The surface we are looking at belongs to a bacterial pilus assembly protein. It is built mostly from helices, with a few loop residues alongside, and it mixes hydrophobic side chains with charged ones. The binder covering it is a nanobody of 115 residues.

Here is the target: MNKKRVILDTGPLVAFLNKSDRYHEWAVMQFARLLPPFYTCEAVLSESCFLLRNYEKGLINIFQLLERELLKIAFNLQDEFSAISILLNKYNNVPISLADGCLVRMAEQITNSCICTLDSDFKIYRKDKRKIIPILMPEDL

And here is the starting nanobody: QVQLQESGGGLVQAGGSLRLSCAVSGIDFKDVYAYWYRQAPGKQRELVAIILDSGTTNYADSAKGRFTISRDNTKNTVYLQMDNLKPEDTAVYYCNALYDVEFYWGQGTQVTVSS

Backbone model:
């Protein structure tokens, strides 16, 4: 049984955990149809913790997703910081974040993967120098 | 302890109908998002339908127009009405619930559609 590996950005994670999010229903559908674990990085978790800090159970639920193995941290920034520095400099004309750079690098490292995101800037980023990154996002973005 | 119990499966002729039920206990059902999945032999488990706590529904393309998911919060039960059944609908059907960021699975019920 082959499954596509899903790399999860901040937007869909926050949308899944926040019932009031504009994309909540879309995120719930993705979590329902895609097979876990969803791979991510600590930079995404840091952004998500901040965005959910005032929501009931927001922070607790992020860590429950990790405990239940629905979400998995699969990136080591200390090992990859040189590659990330190059990526961030390459895209200095786009508002690229540390999390974005980490996710692009993860897409280079994880075979048969896609990035689940609400950020259309991932249409601009490339993996392996010039390859298009497979993206999963709402149709209206 | 959370329990999901499916029922209503069985053998049916092509073109026929079945109604699956999933009784949910051990959680506050009004806050549950509920799902039906199916898995045919040798294939991946696939989503069939979802119903949110608001009553909003969504369907896989293979189910649209033929299957209807519904819920009865007074009976803590989710239903899947399956009409115009086809042999390719033959599978084990699983109820699933999302509550408090955890997914709970039922044991499944067999649906067999004869040609």
């Amino acid at each position: 049984m082959n499954k596509k590996r899903v790399i999860l950005d901040t937007g869909p994670l926050v949308a899944f955990l926040n019932k009031s999010d504009r994309y909540h229903e879309w995120a719930v559908m993705q979590f329902a149809r895609l097979l876990p674990p969803f791979y991510t990085c600590e930079a995404v978790l840091s952004e998500s913790c901040f965005l959910l800090r005032n929501y009931e159970k927001g922070l607790i639920n992020i860590f429950q997703l990790l405990e239940r193995e629905l979400l998995k941290i699969a990136f080591n920034l200390q090992d990859e910081f040189s590659a990330i520095s190059i990526l961030l400099n390459k895209y200095n004309n786009v508002p690229i974040s540390l999390a974005d750079g980490c996710l692009v690098r993860m897409a280079e490292q994880i075979t048969n993967s896609c990035i689940c995101t609400l950020d259309s800037d991932f249409k601009i980023y490339r993996k392996d120098k010039r390859k298009i990154i497979p993206i999963l996002m709402p149709e209206d973005l | 302890q959370v329990q999901l119990q499916e029922s209503g499966g069985g053998l049916v002729q092509a073109g026929g109908s079945l109604r699956l039920s999933c009784a949910v206990s051990g959680i506050d059902f009004k806050d549950v998002y509920a799902y039906w999945y199916r898995q045919a032999p040798g294939k991946q488990r696939e989503l069939v339908a979802i119903i949110l706590d608001s009553g909003t529904t969504n369907y896989a393309d293979s189910a649209k127009g033929r299957f209807t998911i519904s819920r009865d919060n007074t009976k803590n039960t989710v239903y899947l009405q399956m009409d115009n059944l086809k042999p390719e609908d033959t599978a084990v059907y699983y109820c699933n619930a999302l509550y408090d960021v955890e997914f709970y699975w039922g044991q499944g019920t067999q649906v067999t559609v004869s040609s």

Every structure and outcome here is computed, so statements about binding are predictions with no measured affinity behind them. Numbering runs sequentially along each chain and follows no antibody scheme. Changes are always in the binder, and each mutant is built on the running best and compared with it.

At the outset, the binder's CDR1 and CDR2 lie over the target's stretch from Lys19 to Ala32, with framework residues against Ala32 and Arg33. CDR3 reaches the target's Phe16, Lys57, Asn61, Arg68 and Leu70.

We begin in CDR3, with Glu102 to Ile and Phe103 to Asn. This mutant is superior by the score and becomes the running best. Glu102 forms a salt bridge with the target's Arg68, whereas isoleucine rests against both Arg68 and Gln64. Asn103 keeps little of the phenylalanine's contact with the target's Leu70. Arginine's long hydrocarbon stem may suit a nonpolar neighbor, but we cannot divide the credit between the changes.

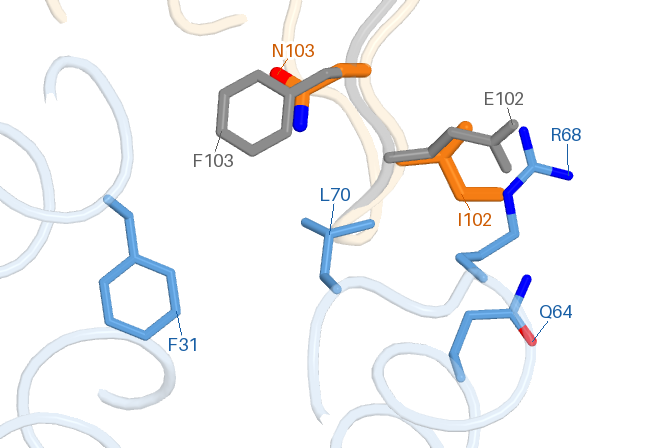
Glu102 to Ile and Phe103 to Asn near the target's Gln64, Arg68 and Leu70, with old side chains gray, new ones orange and target residues blue. In every panel, a dashed line is a polar contact in that particular model; the description keeps to bonds found in a majority of the models.

In CDR2 we change Thr56 to Asn, which is predicted to be harmless. Threonine only grazes the target's Glu25, while asparagine lies against it and forms a hydrogen bond. That bond brings no evident gain, perhaps because water serves these groups equally well, and Thr56 stays.

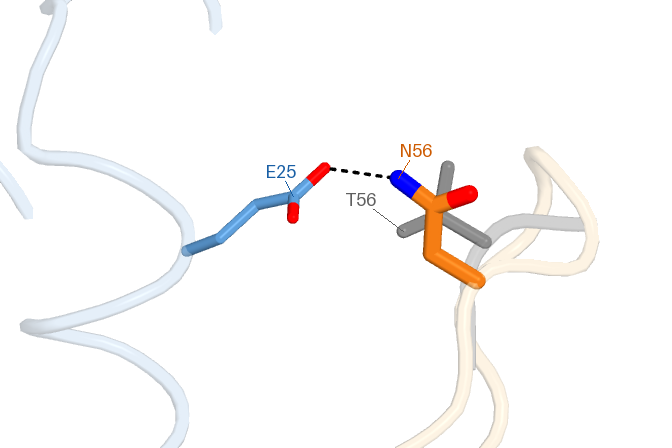
Thr56 to Asn beside the target's Glu25.

Now take Asp100 to Met together with Val101 to Glu, in CDR3. Predicted binding is much weaker. Methionine cannot keep the salt bridge to the target's Lys57. Valine nestles among the target's Asn61, Gln64 and Leu65, whereas glutamate meets Leu17 and Asn61, and the binder's Ile102 loses Gln64. A charge beside leucine could be costly, though neither change is isolated here.

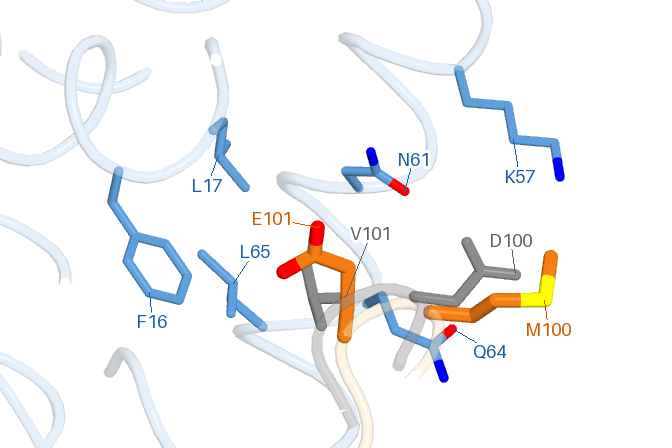
Asp100 to Met and Val101 to Glu, with the target's Leu17, Lys57, Asn61, Gln64 and Leu65.

With Asp100 to Leu alone, the mutant is inferior by the score. Leucine only brushes the target's Lys57 and Asn61, so the salt bridge goes, and Ile102 again slips off the target's Gln64. The contacts do not tell us whether either loss is the cause.

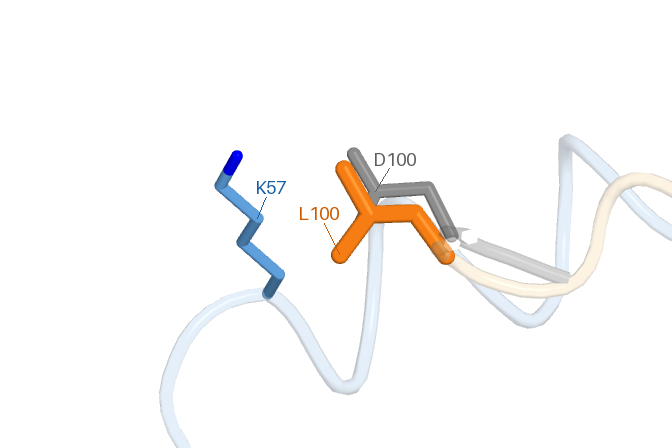
Asp100 to Leu near the target's Lys57.

Next come Tyr35 to Glu in CDR1 and Asp53 to Gly in CDR2, a pair predicted to be very harmful. Glutamate hardly reaches the target's Ala32, where the tyrosine ring rests, and glycine gives up the salt bridge to the target's Lys19. The binder's Tyr33 also loses Lys19, and its Val101 and Ile102 lose Gln64. Either change could be responsible, and new contacts from the binder's Thr56 and Asp100 do not compensate.

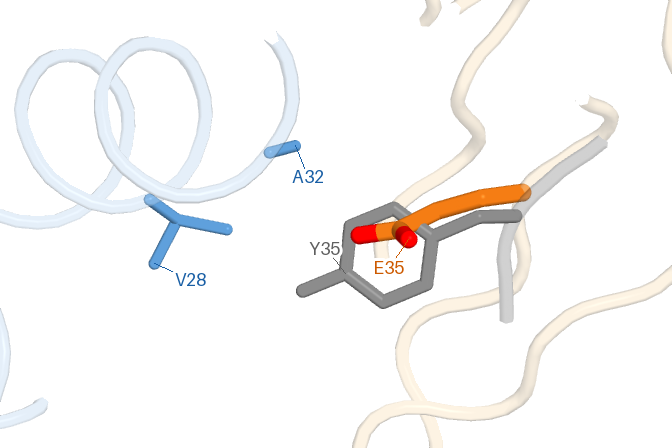
Tyr35 to Glu, with the target's Val28 and Ala32.

When we combine Ile50 to Gly in CDR2 with Asp100 to Tyr, predicted binding is about the same, and the running best stands. Ile50 only skims the target's Val28 and Met29, so there may be little to lose. Neither new residue holds a steady contact, which means this mutant manages without the salt bridge to the target's Lys57.

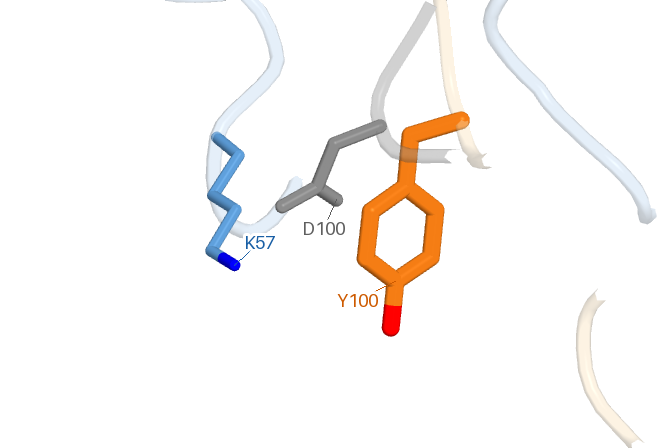
Asp100 to Tyr near the target's Lys57.

Consider Tyr33 to Asn in CDR1, along with Ile102 to Leu. Here predicted binding is weaker. Tyr33 lies against the target's Lys19, His24 and Val28 and hydrogen-bonds to His24, while the shorter asparagine scarcely reaches the last two. Leu102 keeps the target's Arg68 but not Gln64. The missing ring is a plausible cause, although two things change at once.

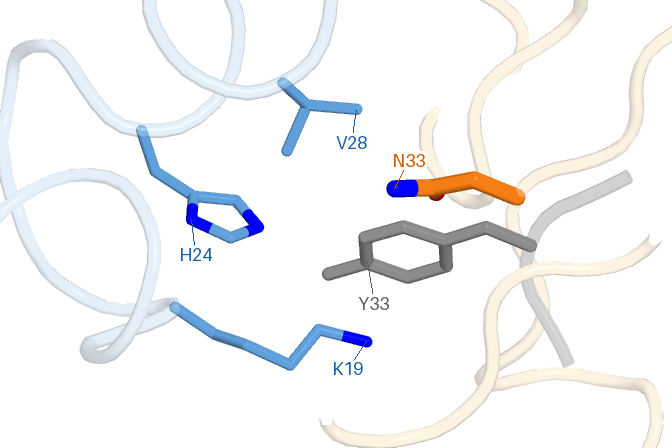
Tyr33 to Asn, with the target's Lys19, His24 and Val28.

Asn58 to Tyr, in CDR2, leaves us about level by the score. Both side chains sit against the target's Met29, and tyrosine adds a hydrogen bond to Glu25. Once more an extra bond to that glutamate earns nothing, and we keep Asn58.

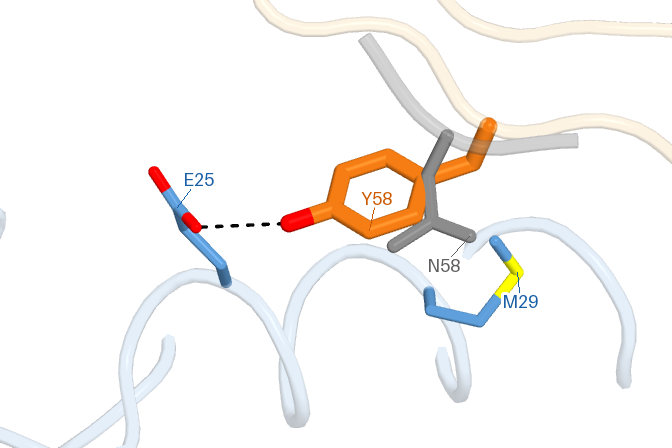
Asn58 to Tyr, with the target's Glu25 and Met29.

Changing Asp100 to Glu is predicted to be harmless. The side chain grows by one carbon but keeps its charge and its salt bridge to the target's Lys57, whose flexibility probably absorbs the difference. The running best is unchanged.

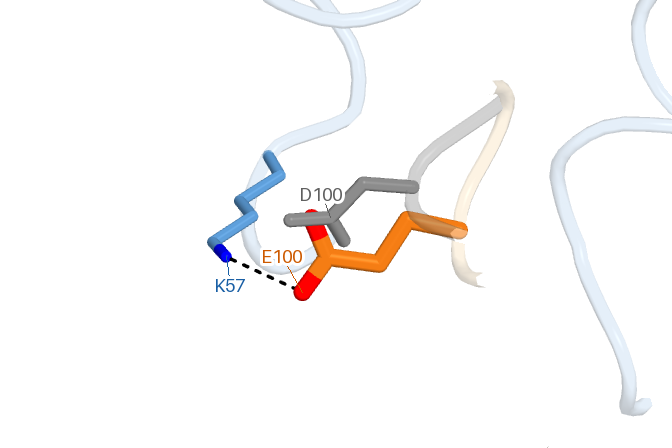
Asp100 to Glu beside the target's Lys57.

What about Asp100 to Pro? Predicted binding again holds roughly steady, and Asp100 stays. Proline has no salt bridge and only a glancing contact with the target's Asn61, and Ile102 loses the target's Gln64. The leucine mutant suffers the same losses, so they cannot by themselves explain its decline. The difference may lie in the loop's shape.

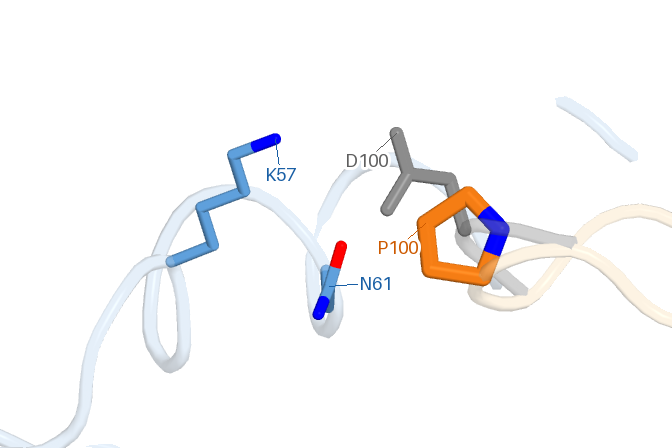
Asp100 to Pro, with the target's Lys57 and Asn61.

We turn to Tyr33 to Gln with Thr56 to Lys, and this mutant is far inferior by the score. Glutamine keeps the hydrogen bond to the target's His24 and the contact with Val28, but no longer lies against His24 or Lys19. Lys56 gains a salt bridge to the target's Glu25, and CDR3 gains hydrogen bonds to Arg68. These polar contacts may be a poor substitute for the ring, though the lysine could share the blame.

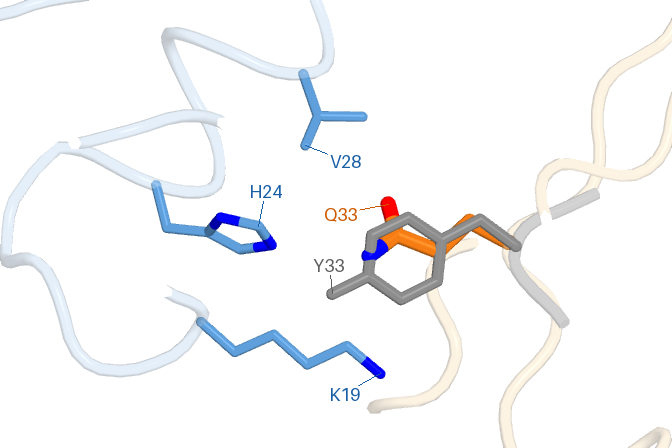
Tyr33 to Gln, with the target's Lys19, His24 and Val28.

For Asn58 to Ser, predicted binding is essentially unchanged, so the change is not kept. The small serine still rests against the target's Met29. With asparagine, tyrosine and serine performing alike, this position appears tolerant of size.

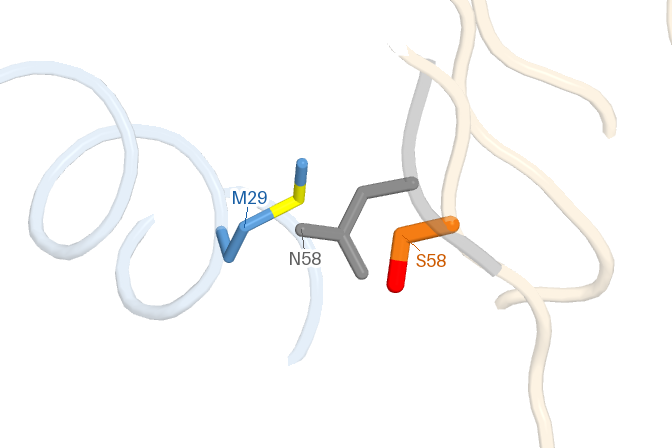
Asn58 to Ser beside the target's Met29.

Also in CDR2, Leu52 to Phe is predicted to be helpful, and it enters the running best. Leucine touches the target's Glu25, while phenylalanine spans both Glu25 and Val28. The binder's Thr56 also settles against Glu25, although Ile102 loses Gln64. The broader ring probably covers more nonpolar surface on this helix.

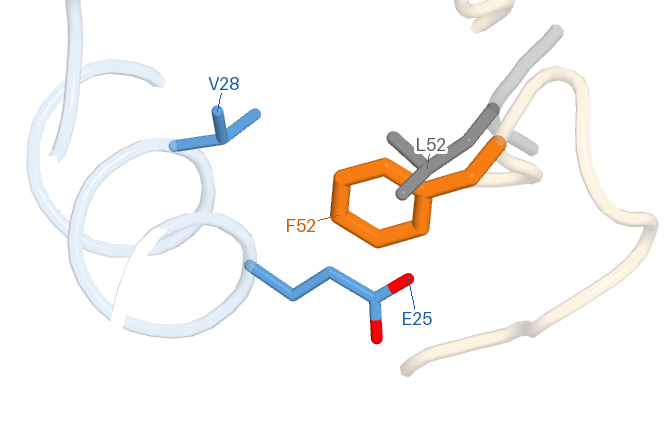
Leu52 to Phe, with the target's Glu25 and Val28.

On that background, Tyr33 to Asn by itself makes predicted binding weaker. The hydrogen bond and the close fit to the target's His24 disappear, leaving a faint contact with Val28. A new bond from the binder's Ser54 to the target's Glu25 does not make up for it. This time the cost belongs to position 33 alone.

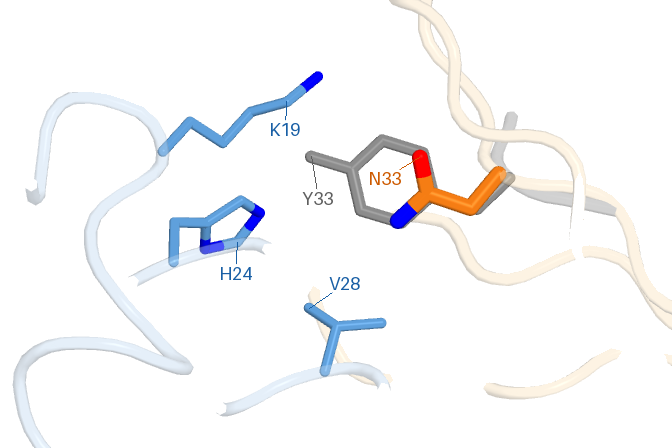
Tyr33 to Asn, with the target's Lys19, His24 and Val28.

Pair Tyr33 to Val with Ile102 to Gly, and the result is far inferior by the score. Valine loses the target's His24 and hardly meets Val28, while glycine all but releases Arg68. The binder's framework residues Tyr37 and Leu47 lose their nonpolar contacts with the target's Ala32 and Met29, respectively, and its Asp53 comes near the like-charged Glu25. Shrinking both side chains seems to unsettle the wider interface.

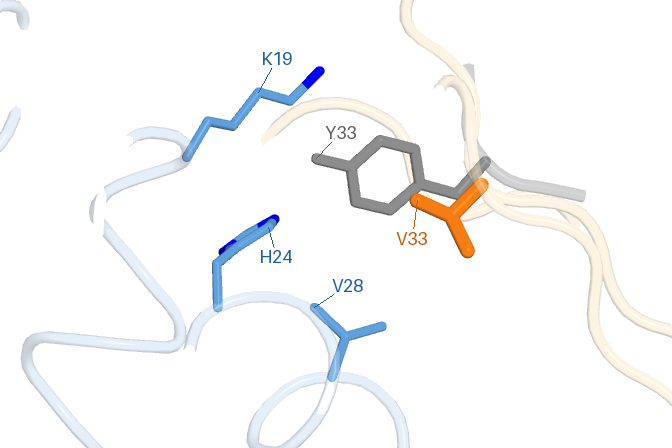
Tyr33 to Val, with the target's Lys19, His24 and Val28.

In CDR1 we change Tyr35 to Lys. Predicted binding is stronger, and this becomes the running best. Lysine has only slight contact with the target's Ala32, less than tyrosine has, so its own contacts do not explain the gain. Elsewhere, the binder's Ser54 and Asp100 form hydrogen bonds to the target's Glu25 and Asn61, respectively, which may reflect a small shift in seating.

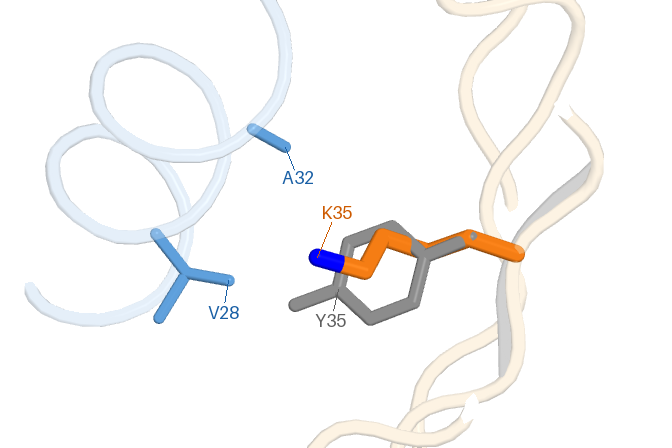
Tyr35 to Lys, with the target's Val28 and Ala32.

Then there is Tyr33 to Phe, which is predicted to be very harmful. The ring still lies against the target's His24 and Val28, and touches Lys19, but without the hydroxyl it cannot hydrogen-bond to His24. The binder's Asp100 also loses its bond to the target's Asn61. Taken with the other replacements, this suggests that both ring and hydroxyl matter, though the contacts do not explain why phenylalanine costs more than asparagine.

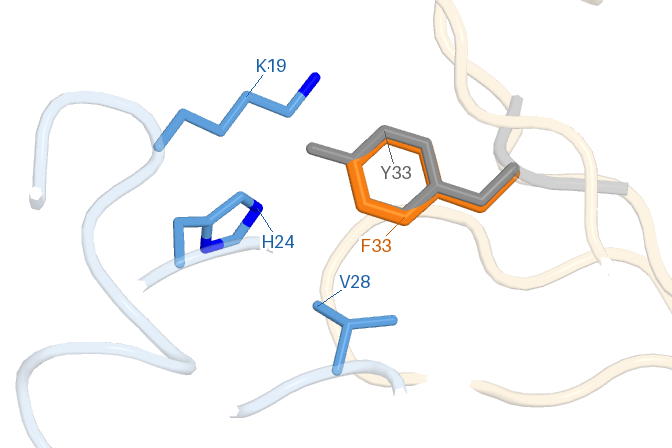
Tyr33 to Phe, with the target's Lys19, His24 and Val28.

The best design overall therefore carries Tyr35 to Lys, Leu52 to Phe, Glu102 to Ile and Phe103 to Asn. It is far superior to the start by the score, and its interface is predicted with confidence.

Here is its sequence: QVQLQESGGGLVQAGGSLRLSCAVSGIDFKDVYAKWYRQAPGKQRELVAIIFDSGTTNYADSAKGRFTISRDNTKNTVYLQMDNLKPEDTAVYYCNALYDVINYWGQGTQVTVSS

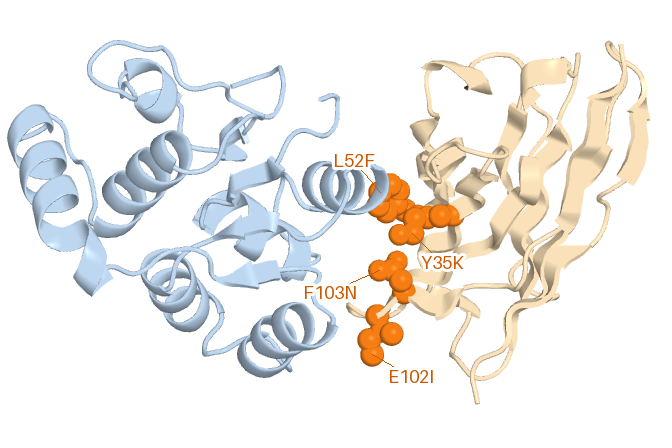
The final complex, with the target pale blue, the binder pale orange and the side chains that differ from the start as orange spheres.

So what does this target want? Above all, the predictions favor tyrosine at binder position 33, with its ring against the target's His24 and Val28 and its hydroxyl bonded to His24. They favor phenylalanine at 52, across the target's Glu25 and Val28, and lysine at 35, for less clear reasons. In CDR3 they favor Ile102 against the target's Arg68, with Asn103 as its companion.

The binder's Tyr37, Leu47 and Leu98 supply further contacts with the target's Ala32, Met29 and Phe16, but are never varied. Asp53, paired with the target's Lys19, and Val101, beside its Asn61 and Gln64, are prudent to keep, though each is changed only in a pair. Binder position 58 is permissive, and 100 accepts either acid or proline. The predictions argue against leucine at 100, against replacing Tyr33, and against counting on extra polar bonds to the target's Glu25 alone to improve a design.